The target is a HEPN domain-containing protein from Roseateles.

Target sequence: MAITHRDLLRLAVRQAMTPTEPWRRSAISRAYYAAFHRCLLWEKALPHKSRVKTSGGAHKQLIDRLLAPHPACGPLVAKRSKDLGELLAVQRDRRVDADYRLKKQISATDLARQMAQAAAVLKACER

Starting binder sequence: MDEAKELEKQVIELAEEFFKKYSDDDSDEIIVLIVAIAAAAIRFRDKAANGDADVDLKRIRKKLKKLKEKMEKLADEYKNGKSSDFDDDDDDDQ

Modelled complex:
Amino acid sequence: MAITHRDLLRLAVRQAMTPTEPWRRSAISRAYYAAFHRCLLWEKALPHKSRVKTSGGAHKQLIDRLLAPHPACGPLVAKRSKDLGELLAVQRDRRVDADYRLKKQISATDLARQMAQAAAVLKACER
Amino acid sequence: MDEAKELEKQVIELAEEFFKKYSDDDSDEIIVLIVAIAAAAIRFRDKAANGDADVDLKRIRKKLKKLKEKMEKLADEYKNGKSSDFDDDDDDDQ
């Protein structure tokens, strides 16, 4: 493996320190991908895979699986899975704005929220 | 000299210092702390740029010093092979 989710997040931090919107947009995107890949690792370690039937791209499919955890995982893991899915969904929406909506203004506040929520994903995956 | 600008520089330097010093640590907990510093720097810069007159430089310096101490303590525990029992709320700024 050439890089990890930590490398993506380190890159996001470096980009976020540059005070221009193109770098801000890039940081939002890299932070999302860090959180996405961390969730893939967390899901892989679950004792039971989600049974939800999913369609669409890999991002939507992961979020849908996290939001509908297998009941045999137990209530604590199920709550965490749903919390992760909700965090990832919000961050994905920001990434879509940053990557595709070039006419939409992306604020420093949007960036700070994205970074904090990506960190929250990593923390939740370690508990 | 603009004290707000100097404080922003110190926050960025702290983030870079942890980047260099602990980049070989494959711990999610270390990168999460680096991200917390970066997010604080972004929020601080945004408030200063918007002319927020309520920016209290003394309080911000105190928070940054406390955060630096927490990060150094956690990093030392990781080098010694201990898992951190860090239960503090990271949302104190909200």
């Amino acid at each position: 493996m050439a890089i990890t989710h930590r490398d993506l997040l380190r890159l996001a931090v470096r980009q976020a320190m540059t005070p221009t919107e193109p770098w801000r947009r890039s940081a939002i995107s890299r932070a999302y991908y860090a959180a996405f890949h961390r969730c893939l690792l967390w899901e892989k370690a679950l004792p039971h895979k989600s049974r939800v039937k999913t369609s669409g791209g890999a991002h939507k499919q992961l979020i849908d699986r996290l939001l509908a955890p297998h009941p045999a995982c137990g209530p604590l893991v199920a709550k965490r899975s749903k919390d992760l899915g909700e965090l990832l969904a919000v961050q994905r929406d920001r990434r879509v704005d940053a990557d595709y909506r070039l006419k939409k203004q992306i604020s420093a506040t949007d960036l700070a929220r994205q970074m904090a929520q990506a960190a929250a994903v990593l923390k939740a995956c370690e508990r | 000299m603009d004290e707000a600008k100097e404080l922003e520089k110190q926050v960025i330097e702290l983030a870079e210092e942890f980047f260099k010093k602990y980049s070989d640590d494959d711990s999610d907990e270390i990168i999460v702390l680096i991200v917390a510093i970066a997010a604080a720097a972004i929020r601080f810069r945004d408030k200063a740029a918007n002319g927020d007159a309520d920016v209290d430089l003394k309080r911000i310096r105190k928070k940054l010093k406390k955060l630096k101490e927490k990060m150094e303590k956690l990093a030392d525990e990781y080098k010694n092979g201990k898992s951190s029992d860090f239960d503090d709320d990271d949302d104190d700024d909200q």

All structures here, and every rise or fall in binding, come from computation and have not been checked by experiment.

## Step 1: positions 38 and 41

What do A38K and A41M do to the starting binder? The result is expected to be a much weaker binder. Both alanines lie in the binder's second helix, A38 against target V13 and A41 against target M17. With the longer side chains, no reliable bound arrangement emerges. Crowding is a plausible cause, though neither substitution is tested alone. The starting design remains the incumbent.

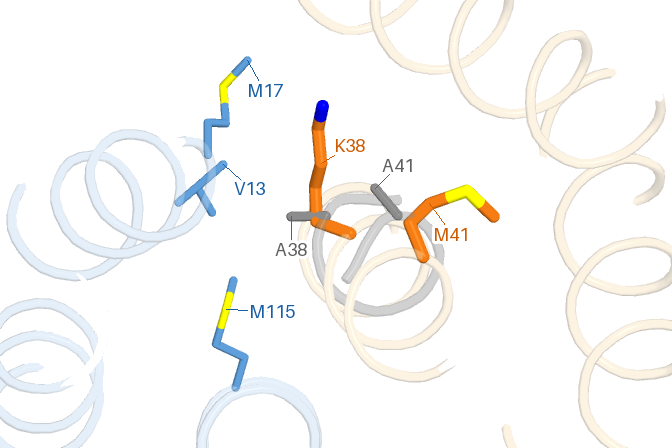
Binder A38K and A41M near target V13, M17 and M115, with old side chains gray, new ones orange and target residues blue. The close-ups each come from a single predicted structure, whose polar contacts are dashed; the discussion ignores those that don't recur across predictions.

## Step 2: positions 19 and 32

How does the binder respond to F19A with V32T? Predicted binding is about the same. In the first helix, F19 rests on target R10, V13 and R14, contacts that alanine gives up. In the second, threonine keeps valine's contact with target A119 but not L122. Binder D26 also loses a backbone hydrogen bond to target R6. These contacts seem dispensable here, and the incumbent stays.

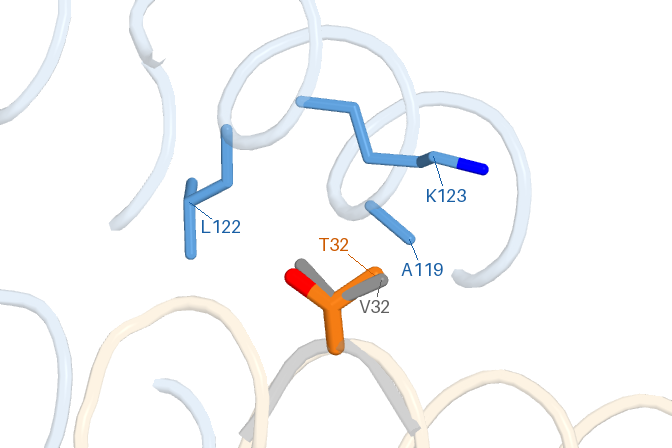
Binder V32T beside target A119, L122 and K123.

## Step 3: positions 23 and 39

What follows from S23E and A39G? The prediction hardly moves. Loop residue S23 makes a backbone hydrogen bond to target R10, which the glutamate only grazes, and glycine loses A39's faint touch on target A112. Binder D26 trades its hydrogen bond to target R6 for a salt bridge, perhaps compensating. Neither substitution is kept.

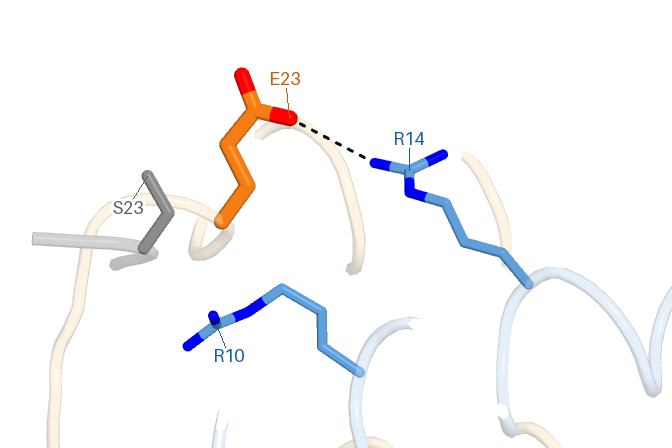
Binder S23E beside target R10 and R14.

## Step 4: positions 27 and 32

Do S27R and V32I change anything? They bring no clear predicted gain or loss. Loop position 27 only brushes target R6 as either residue. Isoleucine at 32 shifts the packing from target A119 and L122 to L122 and K123, apparently an even exchange. The incumbent is unchanged.

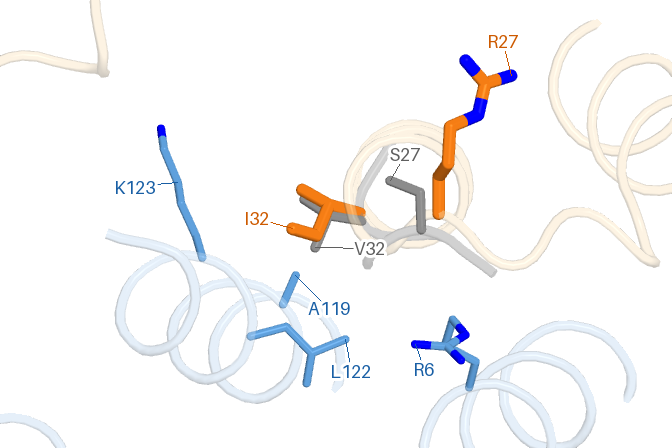
Binder V32I and S27R near target R6, A119, L122 and K123.

## Step 5: positions 25 and 31

What comes of pairing D25I with I31V? Predicted binding is stronger. Loop residue 25, previously at the fringe of target R10, now makes a backbone hydrogen bond to it. In the second helix, V31 keeps isoleucine's contacts with target L9 and R10 and adds R6. Binder D26 swaps its hydrogen bond to target R6 for a salt bridge, and binder I42 reaches target A16. The loop may be settling more comfortably against the arginines, but the credit cannot be divided. Both substitutions enter the incumbent.

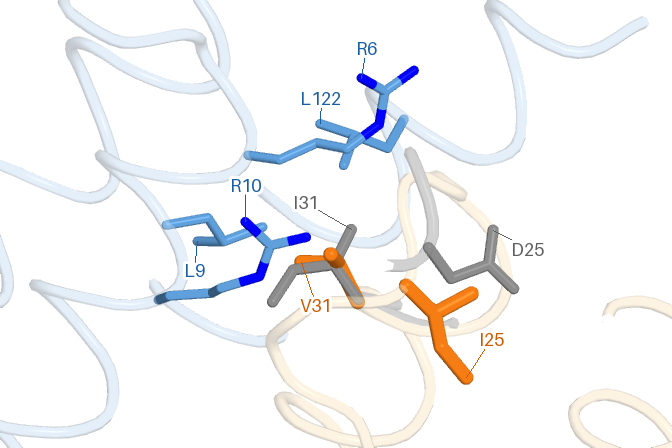
Binder I31V and D25I near target R6, L9, R10 and L122.

## Step 6: positions 42 and 43

How do I42L and R43I fare? They give a predicted loss. Leucine keeps I42's contacts with target A16 and L111 but exchanges A108 for A112, and binder D46 also leaves target A108. Position 43 touches target A112 either way. A poorer fit at this end of the second helix, or the removal of arginine's charge, could be responsible. Both are discarded.

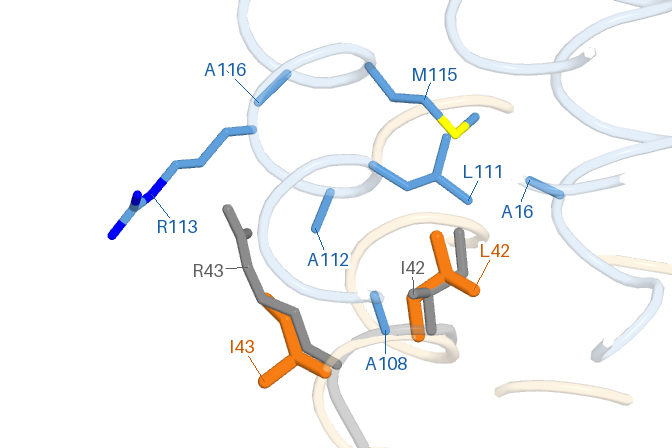
Binder I42L and R43I near target A16, A108, L111, A112, R113, M115 and A116.

## Step 7: position 19

What happens with F19N alone? This design is expected to be a stronger binder. Asparagine gives up the ring's contact with target R14, still packs on R10 and V13, and forms a hydrogen bond to the R10 backbone. Binder E16 and I42 gain contact with target M17, and I42 with target A112. A compact polar side chain may both satisfy the backbone and let the helices seat better. F19N joins the incumbent.

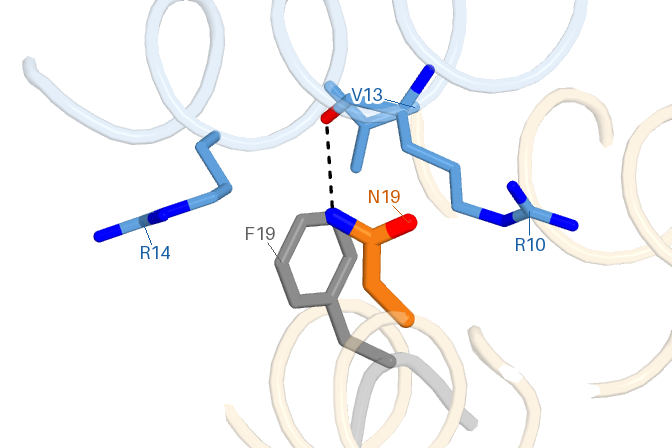
Binder F19N beside target R10, V13 and R14.

## Step 8: positions 28 and 43

What is the effect of D28W with R43M? The predicted loss is large. Binder D28, in the second helix, hydrogen-bonds to target H5 and forms salt bridges with target R6 and R38, despite the like charge of E126 nearby. Tryptophan abandons this network and merely rests on target K123 and E126. Methionine at 43 retains target A112 and adds T109, while binder I12, N19 and V32 each lose a contact. The missing carboxylate is the likelier cause, though it is not isolated. The incumbent stands.

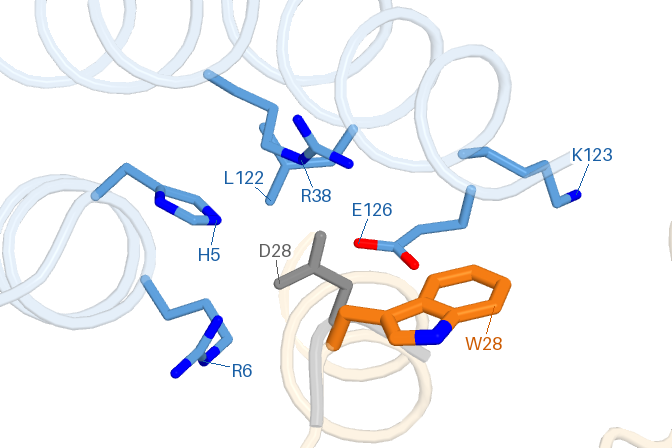
Binder D28W near target H5, R6, R38, L122, K123 and E126.

## Step 9: position 17

Does E17A matter? Predicted binding is essentially unchanged. This first-helix position has no lasting contact with the target as glutamate or alanine, which probably explains the indifference. The incumbent keeps E17.

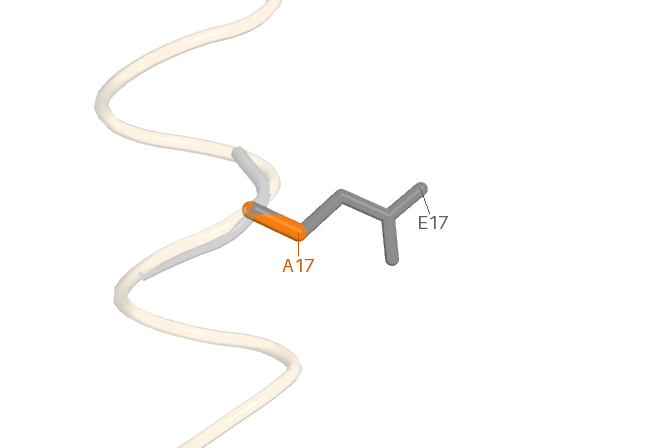
Binder E17A, with no target residue near enough to draw.

## Step 10: positions 19 and 45

Where do N19Q and R45S leave the design? It stays roughly level in predicted binding. Glutamine retains target V13 but loses R10, hydrogen bond included. Serine drops R45's hydrogen bond to the target M17 backbone and its packing on target P19. Other contacts around target V13 and M17 reshuffle, and binder I42 gains target M115. Neither hydrogen bond appears essential, so the one from N19 may not fully explain step 7. The pair is set aside.

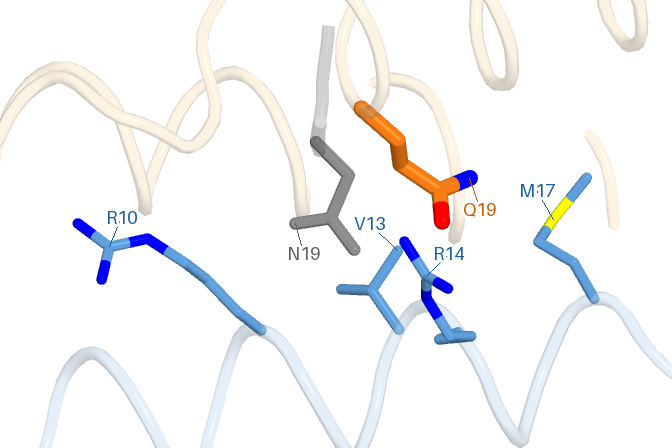
Binder N19Q beside target R10, V13, R14 and M17.

## Step 11: positions 38 and 41

What about A38G together with A41F? Predicted binding is far weaker. Glycine barely reaches target V13, where alanine sat snugly, while phenylalanine still contacts target M17. Binder N19 loses its hydrogen bond and its contact with target V13, and binder E16 leaves target M17. Glycine can destabilize a helix, and a bulky ring could push the partners apart. Together with step 1, this suggests a closely fitted patch, and the incumbent keeps both alanines.

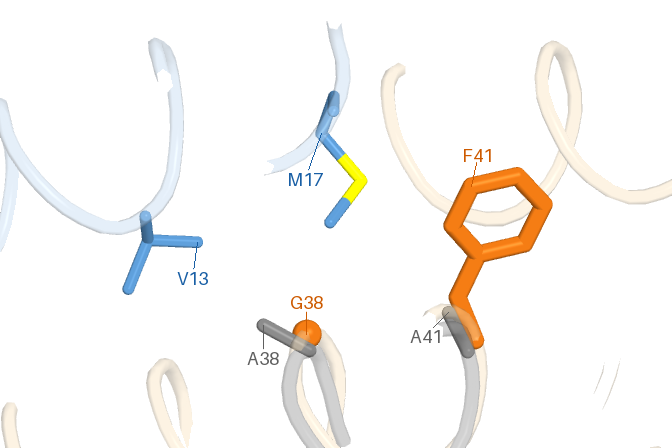
Binder A38G and A41F beside target V13 and M17.

## Step 12: positions 26 and 28

What results when D26N and D28Q turn two acids into amides? A much weaker binder is expected. N26 replaces a salt bridge to target R6 with a hydrogen bond. Q28 hydrogen-bonds to target E126 and the L122 backbone but loses H5, R6 and R38. Farther off, binder I12 and A41 leave target M17. As in step 8, neutral contacts seem a poor replacement for charge pairing at 28. Neither substitution is adopted.

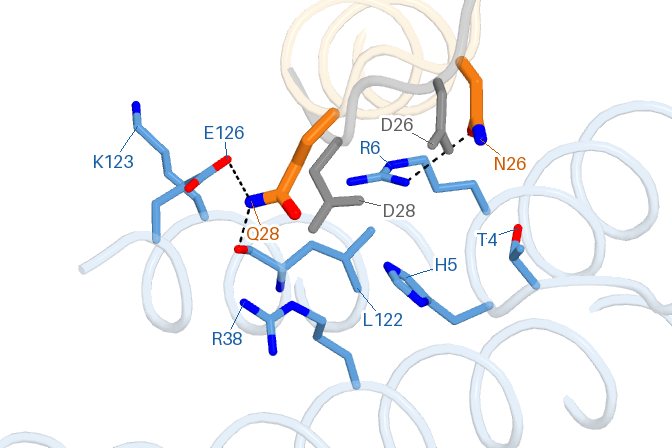
Binder D28Q and D26N near target T4, H5, R6, R38, L122, K123 and E126.

## Step 13: positions 15 and 19

How does A15V combine with N19Q? No appreciable change is predicted. In the first helix, valine packs on target M17, which alanine only skims, but binder E16 loses that contact. This time Q19 preserves asparagine's contacts, including the hydrogen bond to the target R10 backbone. Either amide seems acceptable, and the incumbent carries on.

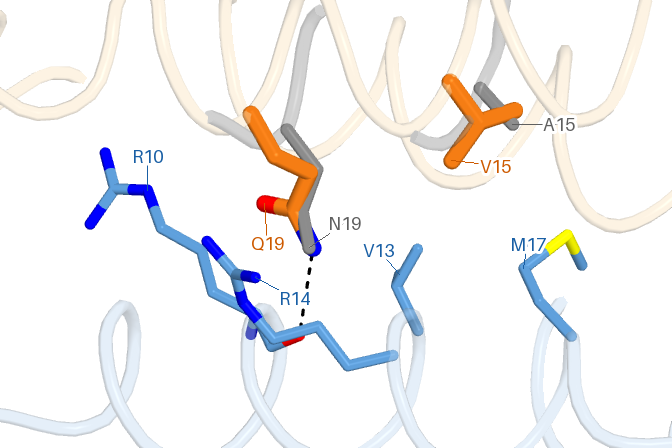
Binder N19Q and A15V near target R10, V13, R14 and M17.

## Step 14: positions 16 and 42

What does shortening two side chains through E16D and I42V do? Predicted binding holds about steady. Aspartate scarcely reaches target M17. Valine loses target A16 and M17 but keeps A108, L111 and A112, which may be the more useful part of I42's packing. The incumbent is retained.

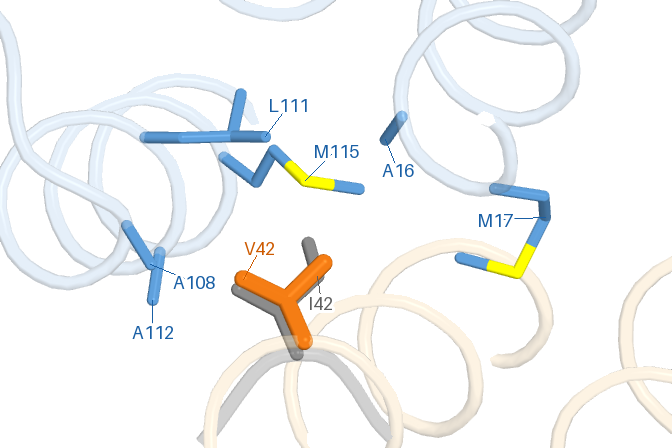
Binder I42V near target A16, M17, A108, L111, A112 and M115.

## Step 15: positions 26 and 31

What do D26G and V31M bring? The outcome is a predicted gain. Glycine gives up the salt bridge to target R6, and methionine packs on target R6 and L9 without valine's contact with R10. Binder S23 now rests on target R10. The contacts do not readily explain the gain, though a more flexible loop or a better hydrophobic fit might. Since the charge at 26 can go, D28Q looks the likelier cause of step 12's loss. Both substitutions pass into the incumbent.

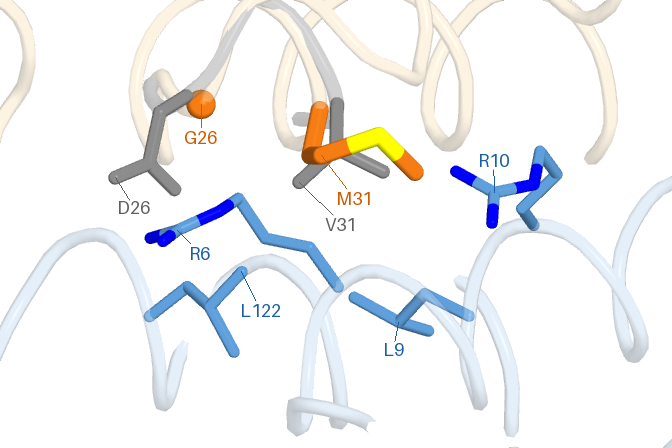
Binder V31M and D26G near target R6, L9, R10 and L122.

## Step 16: position 16

What does reversing a charge with E16R do? It leaves predicted binding much as it was. Arginine packs on target M17, as glutamate does, and adds a hydrogen bond to its backbone. Charge seems to matter little here, and the incumbent keeps E16.

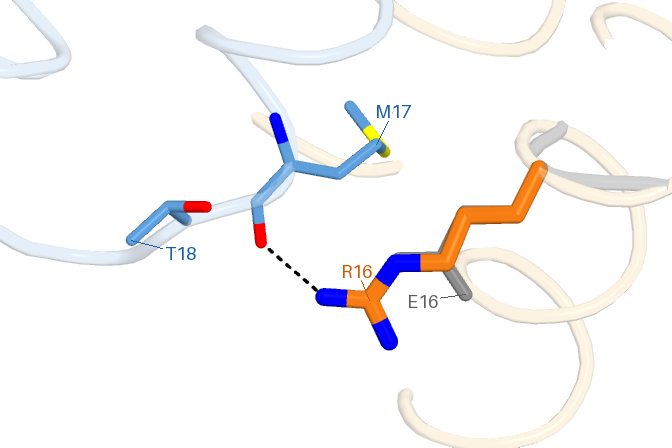
Binder E16R beside target M17 and T18.

## Step 17: position 15

How does A15I perform on its own? It is expected to be a weaker binder. Isoleucine packs on target M17, but binder E16 loses that residue, and binder N19 loses both target V13 and its hydrogen bond to R10. New contacts from binder M31 and R45 evidently do not compensate. Valine was tolerated in step 13, so the extra bulk may be just enough to displace the first helix. A15 stays.

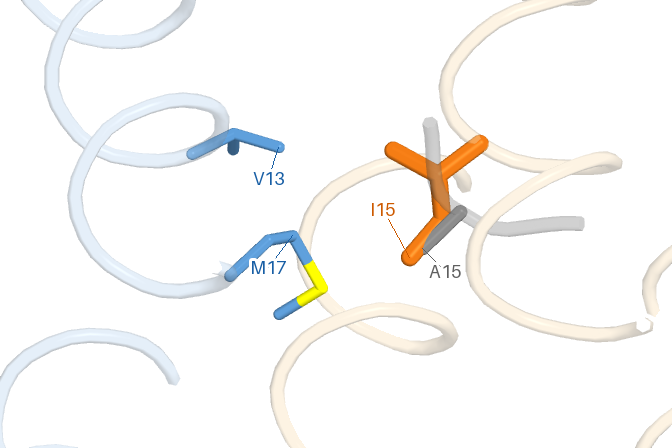
Binder A15I beside target V13 and M17.

## Step 18: position 32

What does V32T do by itself? The prediction shows little difference. Threonine keeps target A119 and loses L122 and K123, while binder A39 gains target A116. As in steps 2 and 4, the position seems tolerant of similar branched side chains. The incumbent keeps V32.

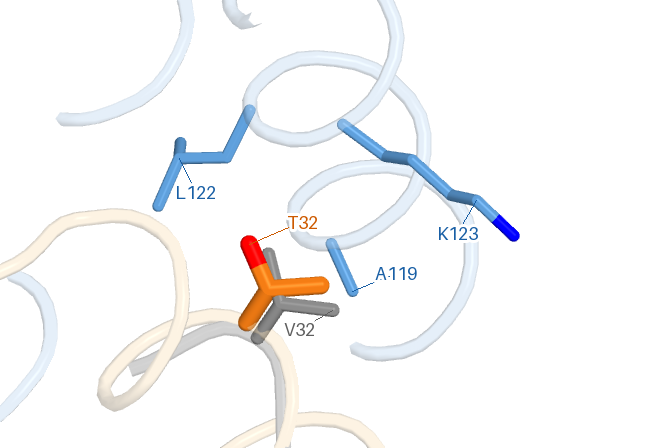
Binder V32T next to target A119, L122 and K123.

## What the target asks of a binder

The best design is the incumbent from step 15, carrying F19N, D25I, D26G and I31M relative to the start. It is expected to be a much stronger binder, and its interface is modelled with confidence.

Final binder sequence: MDEAKELEKQVIELAEEFNKKYSDIGSDEIMVLIVAIAAAAIRFRDKAANGDADVDLKRIRKKLKKLKEKMEKLADEYKNGKSSDFDDDDDDDQ

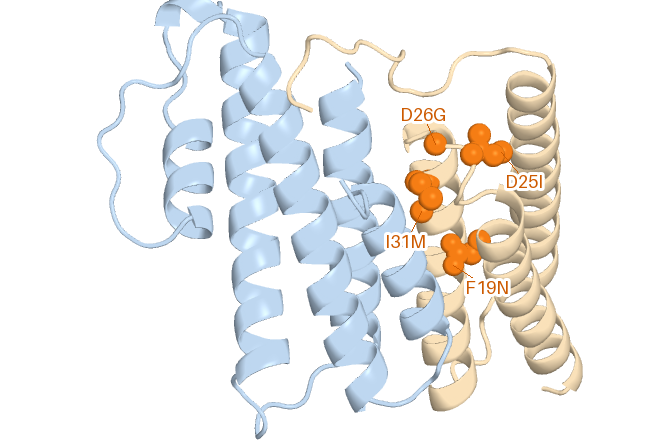
The final complex, with the target pale blue, the binder pale orange and side chains that differ from the start as orange spheres.

The predictions favor a binder whose second helix combines a charged anchor with close hydrophobic packing. Aspartate at 28 pairs with target R6 and R38 and hydrogen-bonds to H5. Binder M31, V32, I34 and V35 cover target L9, V13, M115, A119 and L122. Alanines at 38 and 41 fit against target V13 and M17, and a branched residue at 42, isoleucine or valine, meets target A108, L111 and A112.

On the first helix, the predictions favor a small residue at 15 and an amide at 19 near target R10, with asparagine the only gain traced to a single substitution. In the loop, I25 and G26 are favored, each in company with a change at 31. Positions 16, 17 and 32 tolerate the alternatives tried.

The largest predicted losses accompany removing the charge at 28 or replacing the two alanines at 38 and 41, always in paired substitutions. Isoleucine at 15 and the combination of I42L with R43I are also disfavored.